# Fitting a nanobody to a bacterial Rieske protein

A glutamate sits in a helix of the target, a bacterial Rieske domain-containing protein, and the starting nanobody gathers its CDR3 loop around it. Nearby, CDR2 and the adjoining framework pair with a target strand and cover a hydrophobic patch. Every structure and binding effect described here is predicted by computation, not measured.

Target sequence: MFNYRRLEEDQVDYVTVASIDELVDGERLIFEIDELPVALFFLGGQYYAIADLCSHDDGPVAEGELEGLEIACPRHGARFNLETGEAQTLPAVVDIPAYPVRVVGDEIQIGLPLEEG

Starting nanobody: DVQLVESGGGLVQPGGSLRLSCAASGFTSSIKLLGWFRQAPGKEREFIGGIQTRSGIIYYAVSVKGRFTISRDNSKNTLYLQMNSLRPEDTAVYYCAAFEGFGGTKVERVDYWGQGTLVTVSS

The predicted pose of the binder on its target:
Amino acid sequence: MFNYRRLEEDQVDYVTVASIDELVDGERLIFEIDELPVALFFLGGQYYAIADLCSHDDGPVAEGELEGLEIACPRHGARFNLETGEAQTLPAVVDIPAYPVRVVGDEIQIGLPLEEG
Amino acid sequence: DVQLVESGGGLVQPGGSLRLSCAASGFTSSIKLLGWFRQAPGKEREFIGGIQTRSGIIYYAVSVKGRFTISRDNSKNTLYLQMNSLRPEDTAVYYCAAFEGFGGTKVERVDYWGQGTLVTVSS
Repeated sequence: MFNYRRLEEDQVDYVTVASIDELVDGERLIFEIDELPVALFFLGGQYYAIADLCSHDDGPVAEGELEGLEIACPRHGARFNLETGEAQTLPAVVDIPAYPVRVVGDEIQIGLPLEEG
Repeated sequence: DVQLVESGGGLVQPGGSLRLSCAASGFTSSIKLLGWFRQAPGKEREFIGGIQTRSGIIYYAVSVKGRFTISRDNSKNTLYLQMNSLRPEDTAVYYCAAFEGFGGTKVERVDYWGQGTLVTVSS
């Protein structure tokens, strides 16, 4: 499962990645958490977070163009749903991780699944 | 008193590499982020990348991701910017920045600036 937004609160570890004033609608932030590349998007008043890895070639995807809630890989055009991480078009057939996002005070936090070790 | 001292700037050919250092002193637990910004002639100061001091989360501007790498020497309180595959458009004064709050991509949120180090990418 790559749609980690379905996980219970005790199954994720929330980390602060940004302040709410760092993103206006349509903007994105790209960062690494312990070598995990992640991108945060603010669209239509909602926050979305996905792994910044195209499942087709393992290169970054968050530099791509947005169309609605889909991000298109800039190299081969594979598209992924920002809310669920689901691959929408070839050449990608494998979903990418999507993370829950919450706002606590002025802090934007991303929920990372707890590792089994 | 937080003080930031950049070093490592200079003249480099296109395609070359350069490593910048930022020595941070007077560091307190109130400093949440360390980062790099740059200002090219006639342009606004722009975010390059940064690191959260506690969590180690690293941020990169899209324009430099894959070419620039941020790292930190925890024992020396030194922030590094490794710049590879340099292009003429990377010519700028590079600034180290420190933040007491979150907002590490925003110039107006910077609490402390270094004096800057010039990088010139030219044939």

That glutamate is target E22. Numbering runs sequentially along each chain, without an antibody scheme. Each trial changes the baseline, the best binder so far.

## Trial 1: K106H

Problem: In CDR3, K106 rests against target E22. What is K106H likely to do to binding?

Solution: Likely diminish it, so lysine stays. The variant has no reliable modelled placement. A mostly neutral histidine may suit this acidic surface less than lysine does.

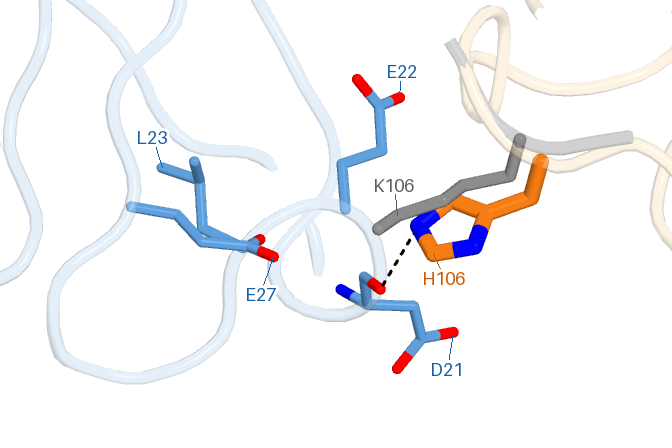
K106H near target D21, E22 and E27, with the old side chain gray, the new one orange and target residues blue. The close-ups each come from a single predicted structure, whose polar contacts are dashed; the description keeps to bonds found in a majority of the models.

## Trial 2: F102L/G103A

Problem: In CDR3, F102 contacts target T16 and E107, while the G103 backbone hydrogen-bonds to target E22. Can you tell whether F102L/G103A improves affinity?

Solution: Yes, predicted affinity improves, and both substitutions enter the baseline. The new residues only graze the target around S19 and E22, but binder K106 gains a salt bridge to target E27. That may help, though neither substitution can be credited alone.

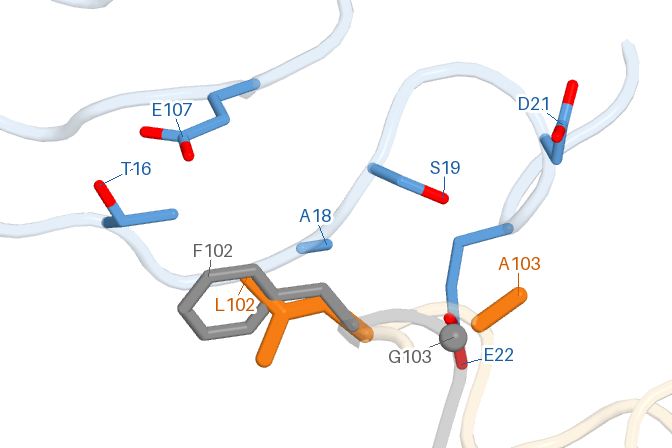
F102L/G103A with target T16, S19, E22 and E107.

## Trial 3: Q52M

Problem: In CDR2, Q52 hydrogen-bonds to the backbone of target T16. Does Q52M compromise recognition?

Solution: Yes, predicted recognition suffers badly, and glutamine stays. No dependable pose emerges. Methionine cannot donate a hydrogen bond, which may leave the target backbone without a partner.

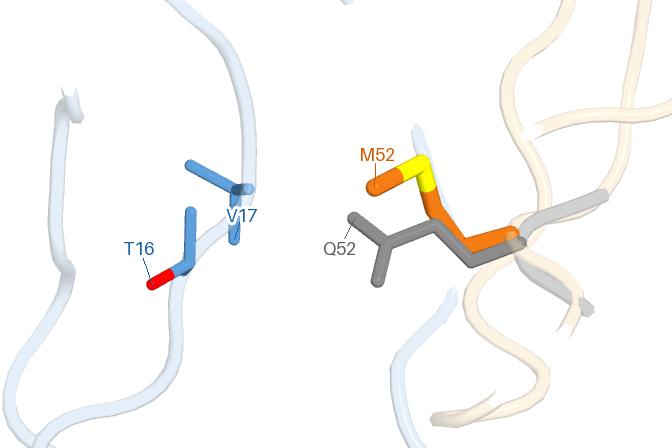
Q52M laid onto the earlier design's pose, beside target T16 and V17.

## Trial 4: T105N

Problem: In CDR3, T105 presses against target E22 and hydrogen-bonds to it through both backbone and side chain. Would T105N outcompete the baseline?

Solution: No, it is expected to lose heavily, so threonine remains. The complex cannot be modelled with confidence. Asparagine is polar too, but its amide probably cannot reproduce the hydroxyl's geometry.

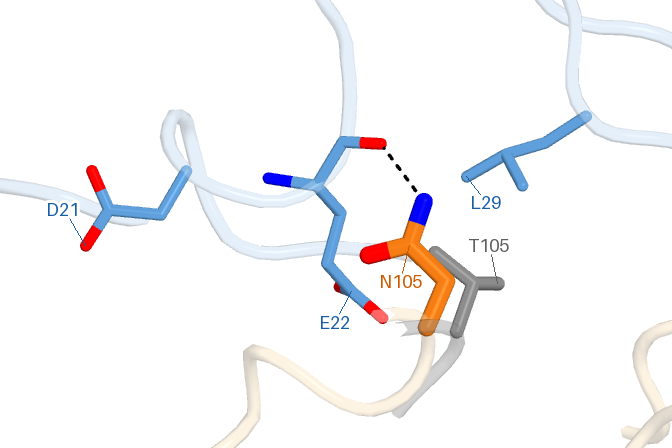
T105N with target D21, E22 and L29.

## Trial 5: G104V

Problem: The backbone of G104, in CDR3, hydrogen-bonds to target E22. Is G104V a better binder, a worse one, or equivalent?

Solution: A far better binder by prediction, and the new baseline. The backbone bond persists, while binder Y59 and V62 lose packing against target V17 and I30, respectively. These contacts do not explain the gain; perhaps replacing flexible glycine steadies the loop.

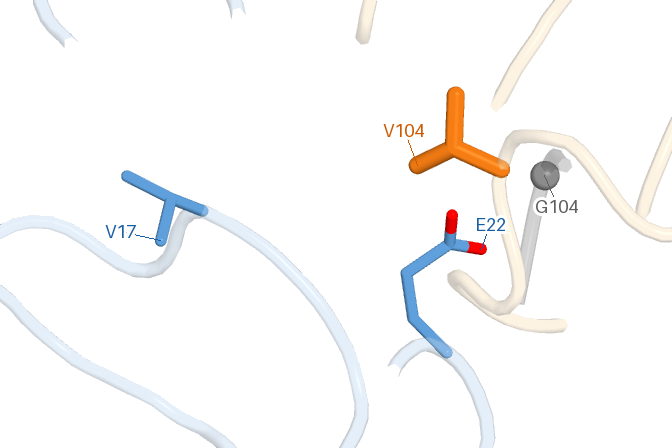
G104V with target V17 and E22.

## Trial 6: Y59M

Problem: In CDR2, Y59 hydrogen-bonds to the target's V17 backbone and lies against its L29 and F31. Does Y59M lose affinity?

Solution: No, computed affinity is about the same, and the baseline keeps tyrosine. Methionine retains only the F31 contact. Adjustments elsewhere may compensate: binder Q52 switches from target T16 to V17, and binder A103 meets target A18.

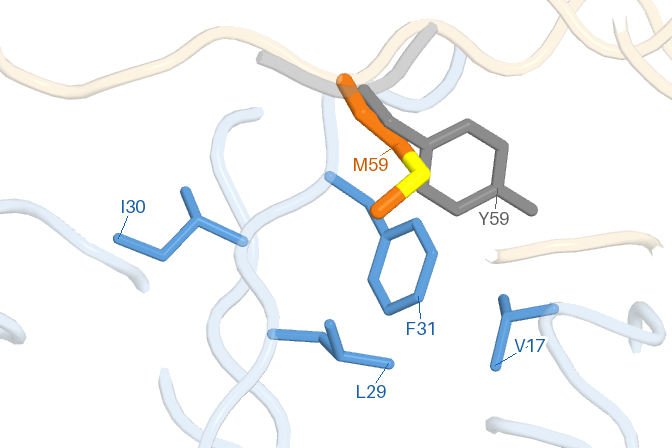
Y59M with target V17, L29 and F31.

## Trial 7: Q52R/R109K

Problem: Binder Q52 bonds to the target's T16 backbone, and R109, in CDR3, forms a salt bridge with target D21. What is Q52R/R109K likely to do to binding?

Solution: Likely diminish it, so neither is kept. The binder adopts a different pose, with R52 bridging to target E22 and K109 to target E63. The new charge pairs apparently do not repay the loss of the old arrangement.

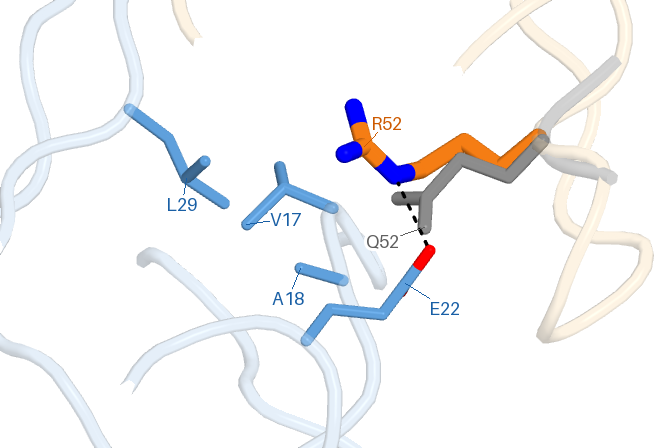
Q52R near target V17, A18, E22 and L29, with the old binder laid onto the new pose.

## Trial 8: I58K/L102Y

Problem: In CDR2, I58 pairs backbone to backbone with target E32. Binder L102 now does likewise with target S19, and touches both it and A18. Does I58K/L102Y improve affinity?

Solution: No, predicted affinity drops, and the baseline stands. K58 keeps the pairing. Y102 reaches target T16 and E107, but the S19 bond disappears, and backbone bonds to target E22 shift from binder positions 104 and 105 to 102 and 103. This rearrangement may be costly, though the lysine could also contribute.

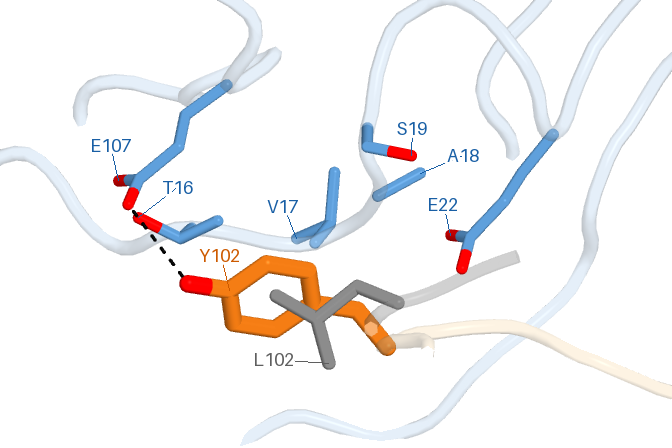
L102Y with target T16, A18, S19, E22 and E107.

## Trial 9: L102F/R109G

Problem: Binder L102 lies against target A18 and S19, while binder R109 pairs with target D21. Does L102F/R109G compromise recognition?

Solution: No, modelled recognition is essentially unaffected, and the baseline is unchanged. G109 loses the salt bridge, but F102 adds contact with target T16 and E107, and binder K65 gains a bridge to target E63. Either these gains offset the loss or the D21 bridge matters little.

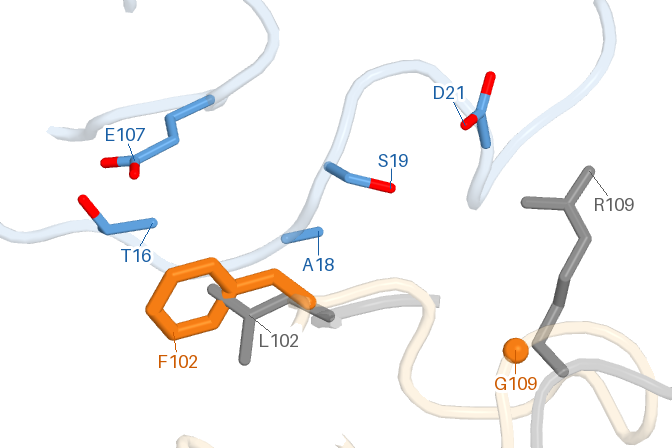
L102F/R109G with target T16, A18, S19, D21 and E107.

## Trial 10: A103W/V104K

Problem: Binder A103 touches target D21, and the binder's V104 backbone bonds to target E22. Would A103W/V104K outcompete the baseline?

Solution: No, it is predicted to lose by a wide margin and is set aside. Its placement is uncertain. Two large side chains may crowd this turn, however attractive lysine looks beside acidic residues.

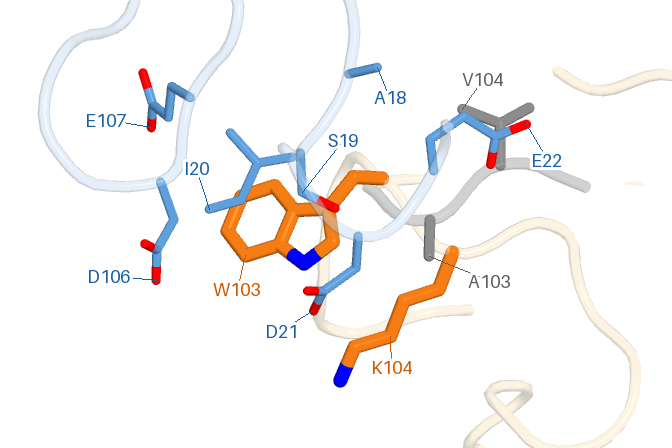
A103W/V104K laid onto the earlier design's pose, near target S19, D21 and E22.

## Trial 11: Y59F/R109K

Problem: Binder Y59 bonds to the target's V17 backbone and contacts its L29 and F31; binder R109 bridges to target D21. Is Y59F/R109K better, worse, or equivalent?

Solution: A far worse binder by prediction, so both are dropped. F59 keeps the packing without the hydrogen bond, K109 finds no lasting partner, and binder L102 lets go of target S19. Earlier trials tolerate losing either the tyrosine's bond or the D21 bridge, so the combined losses may be responsible.

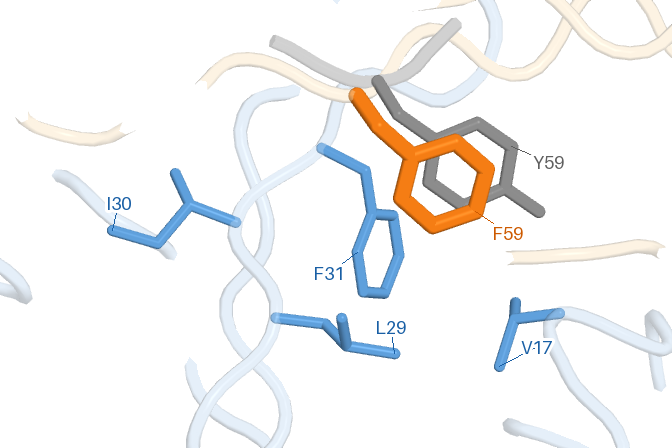
Y59F with target V17, L29 and F31.

## Trial 12: I58L/L102E

Problem: Binder I58 pairs with the target's E32 backbone, and binder L102 sits against target A18 and S19. Does I58L/L102E lose affinity?

Solution: Yes, predicted affinity falls sharply, and neither carries forward. Both positions keep their backbone bonds, but E102 loses the A18 contact and lies close to target E107. Repulsion between the glutamates is a plausible cause, although I58L is not tested separately.

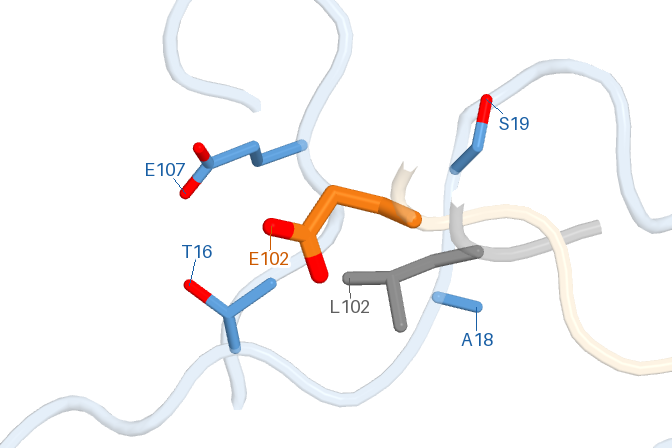
L102E with target A18, S19 and E107.

## Trial 13: T53I/V104P

Problem: In CDR2, T53 makes no consistent target contact, while the binder's V104 backbone bonds to target E22. What is T53I/V104P likely to do to binding?

Solution: Likely enhance it, and both join the baseline. Proline lacks a backbone NH to donate, but it nestles against target E22 and L29 and may stiffen the loop. I53 still has no steady partner, though an indirect contribution remains possible.

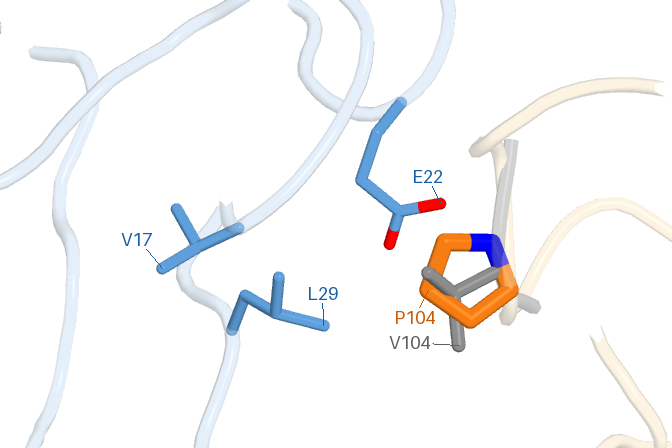
V104P with target V17, E22 and L29.

## Trial 14: L102V/R109H

Problem: Binder L102 touches target A18 and S19, and binder R109 forms its salt bridge with target D21. Can you say whether L102V/R109H improves affinity?

Solution: No, computed affinity drops, and the baseline holds. V102 keeps its backbone bonds to S19 but packs only against A18. H109 touches D21 without a salt bridge, and binder A103 loses contact with target D21 and E22. A looser CDR3 fit may explain the decline.

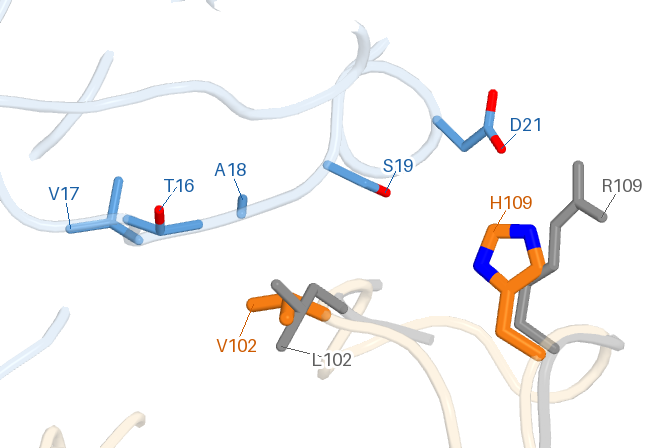
L102V/R109H with target A18, S19 and D21.

## Trial 15: Y59W

Problem: Binder Y59 spans the target's V17 backbone, L29 and F31. Does Y59W compromise recognition?

Solution: Yes, predicted recognition is compromised, so tyrosine stays. Tryptophan contacts only F31, and neighbouring binder Y60 loses its backbone pairing with target I30. The larger ring probably pushes the paired strands apart.

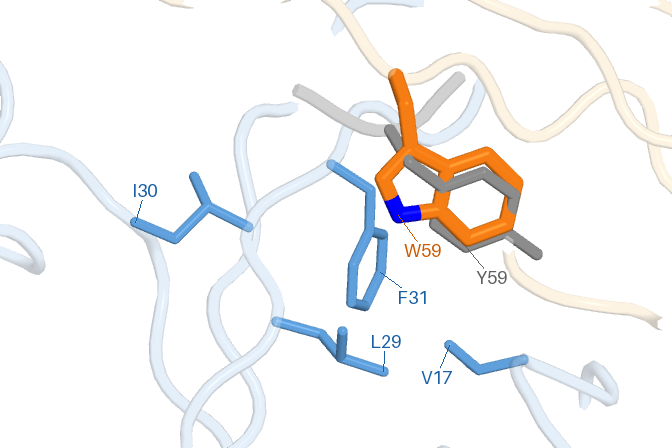
Y59W with target V17, L29, I30 and F31.

## Trial 16: T105L

Problem: Binder T105 still holds target E22 through backbone and side chain. Would T105L outcompete the baseline?

Solution: No, it is expected to lose badly, and threonine is retained. Leucine merely brushes target E22 and L29, and binder K106 also loses its hold on E22. Together with T105N, this suggests that the site needs a compact, well-placed hydroxyl.

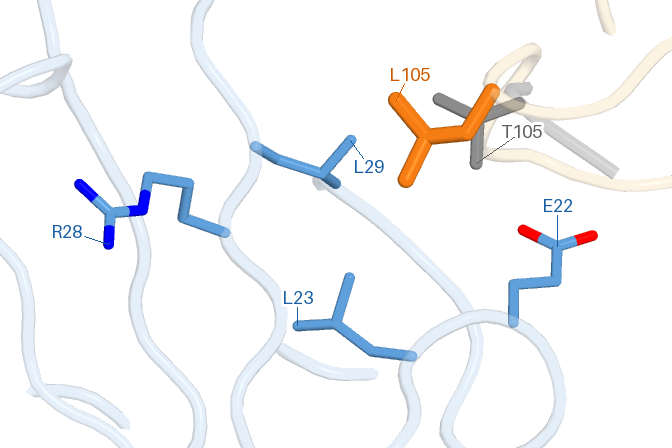
T105L with target E22 and L29.

## What the predictions favor

The best design carries T53I/F102L/G103A/G104P and is predicted to bind far better than the start.

Final nanobody: DVQLVESGGGLVQPGGSLRLSCAASGFTSSIKLLGWFRQAPGKEREFIGGIQIRSGIIYYAVSVKGRFTISRDNSKNTLYLQMNSLRPEDTAVYYCAAFEGLAPTKVERVDYWGQGTLVTVSS

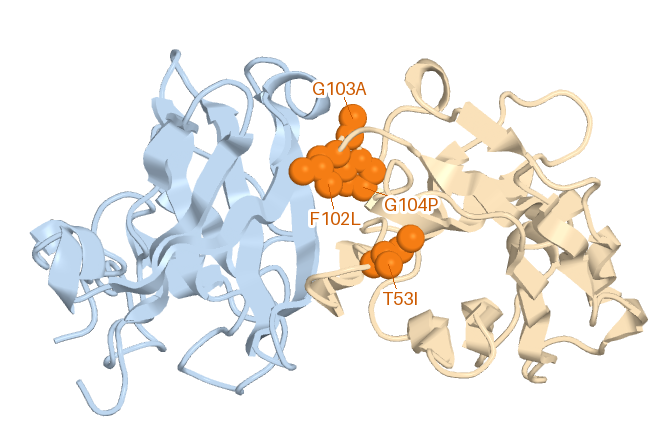
The whole final complex, with the target pale blue, the binder pale orange and side chains that differ from the start as orange spheres.

The predictions favor a compact CDR3 fitted around target E22. On the binder, that means threonine at 105, lysine at 106 within reach of target E27, and a less flexible residue than glycine at 104, such as valine or proline. Leucine or phenylalanine at 102 and alanine at 103 suit the target's A18 to E22 stretch, although they are tested only in combinations. Binder R109 pairs with target D21 but appears dispensable in at least one setting.

Along the target's strands, the models favor binder Q52 for backbone hydrogen bonding and tyrosine or methionine at 59 against target F31. Binder I57 covers the hydrophobic patch, the I58 and Y60 backbones pair with target E32 and I30, and binder K65 bridges to target D52.

The predictions argue against replacing binder Q52 or T105 and against tryptophan at 59. Less certainly, because the evidence comes from paired substitutions, they also disfavor glutamate at 102, large residues at both 103 and 104, and giving up the Y59 hydroxyl and R109 together.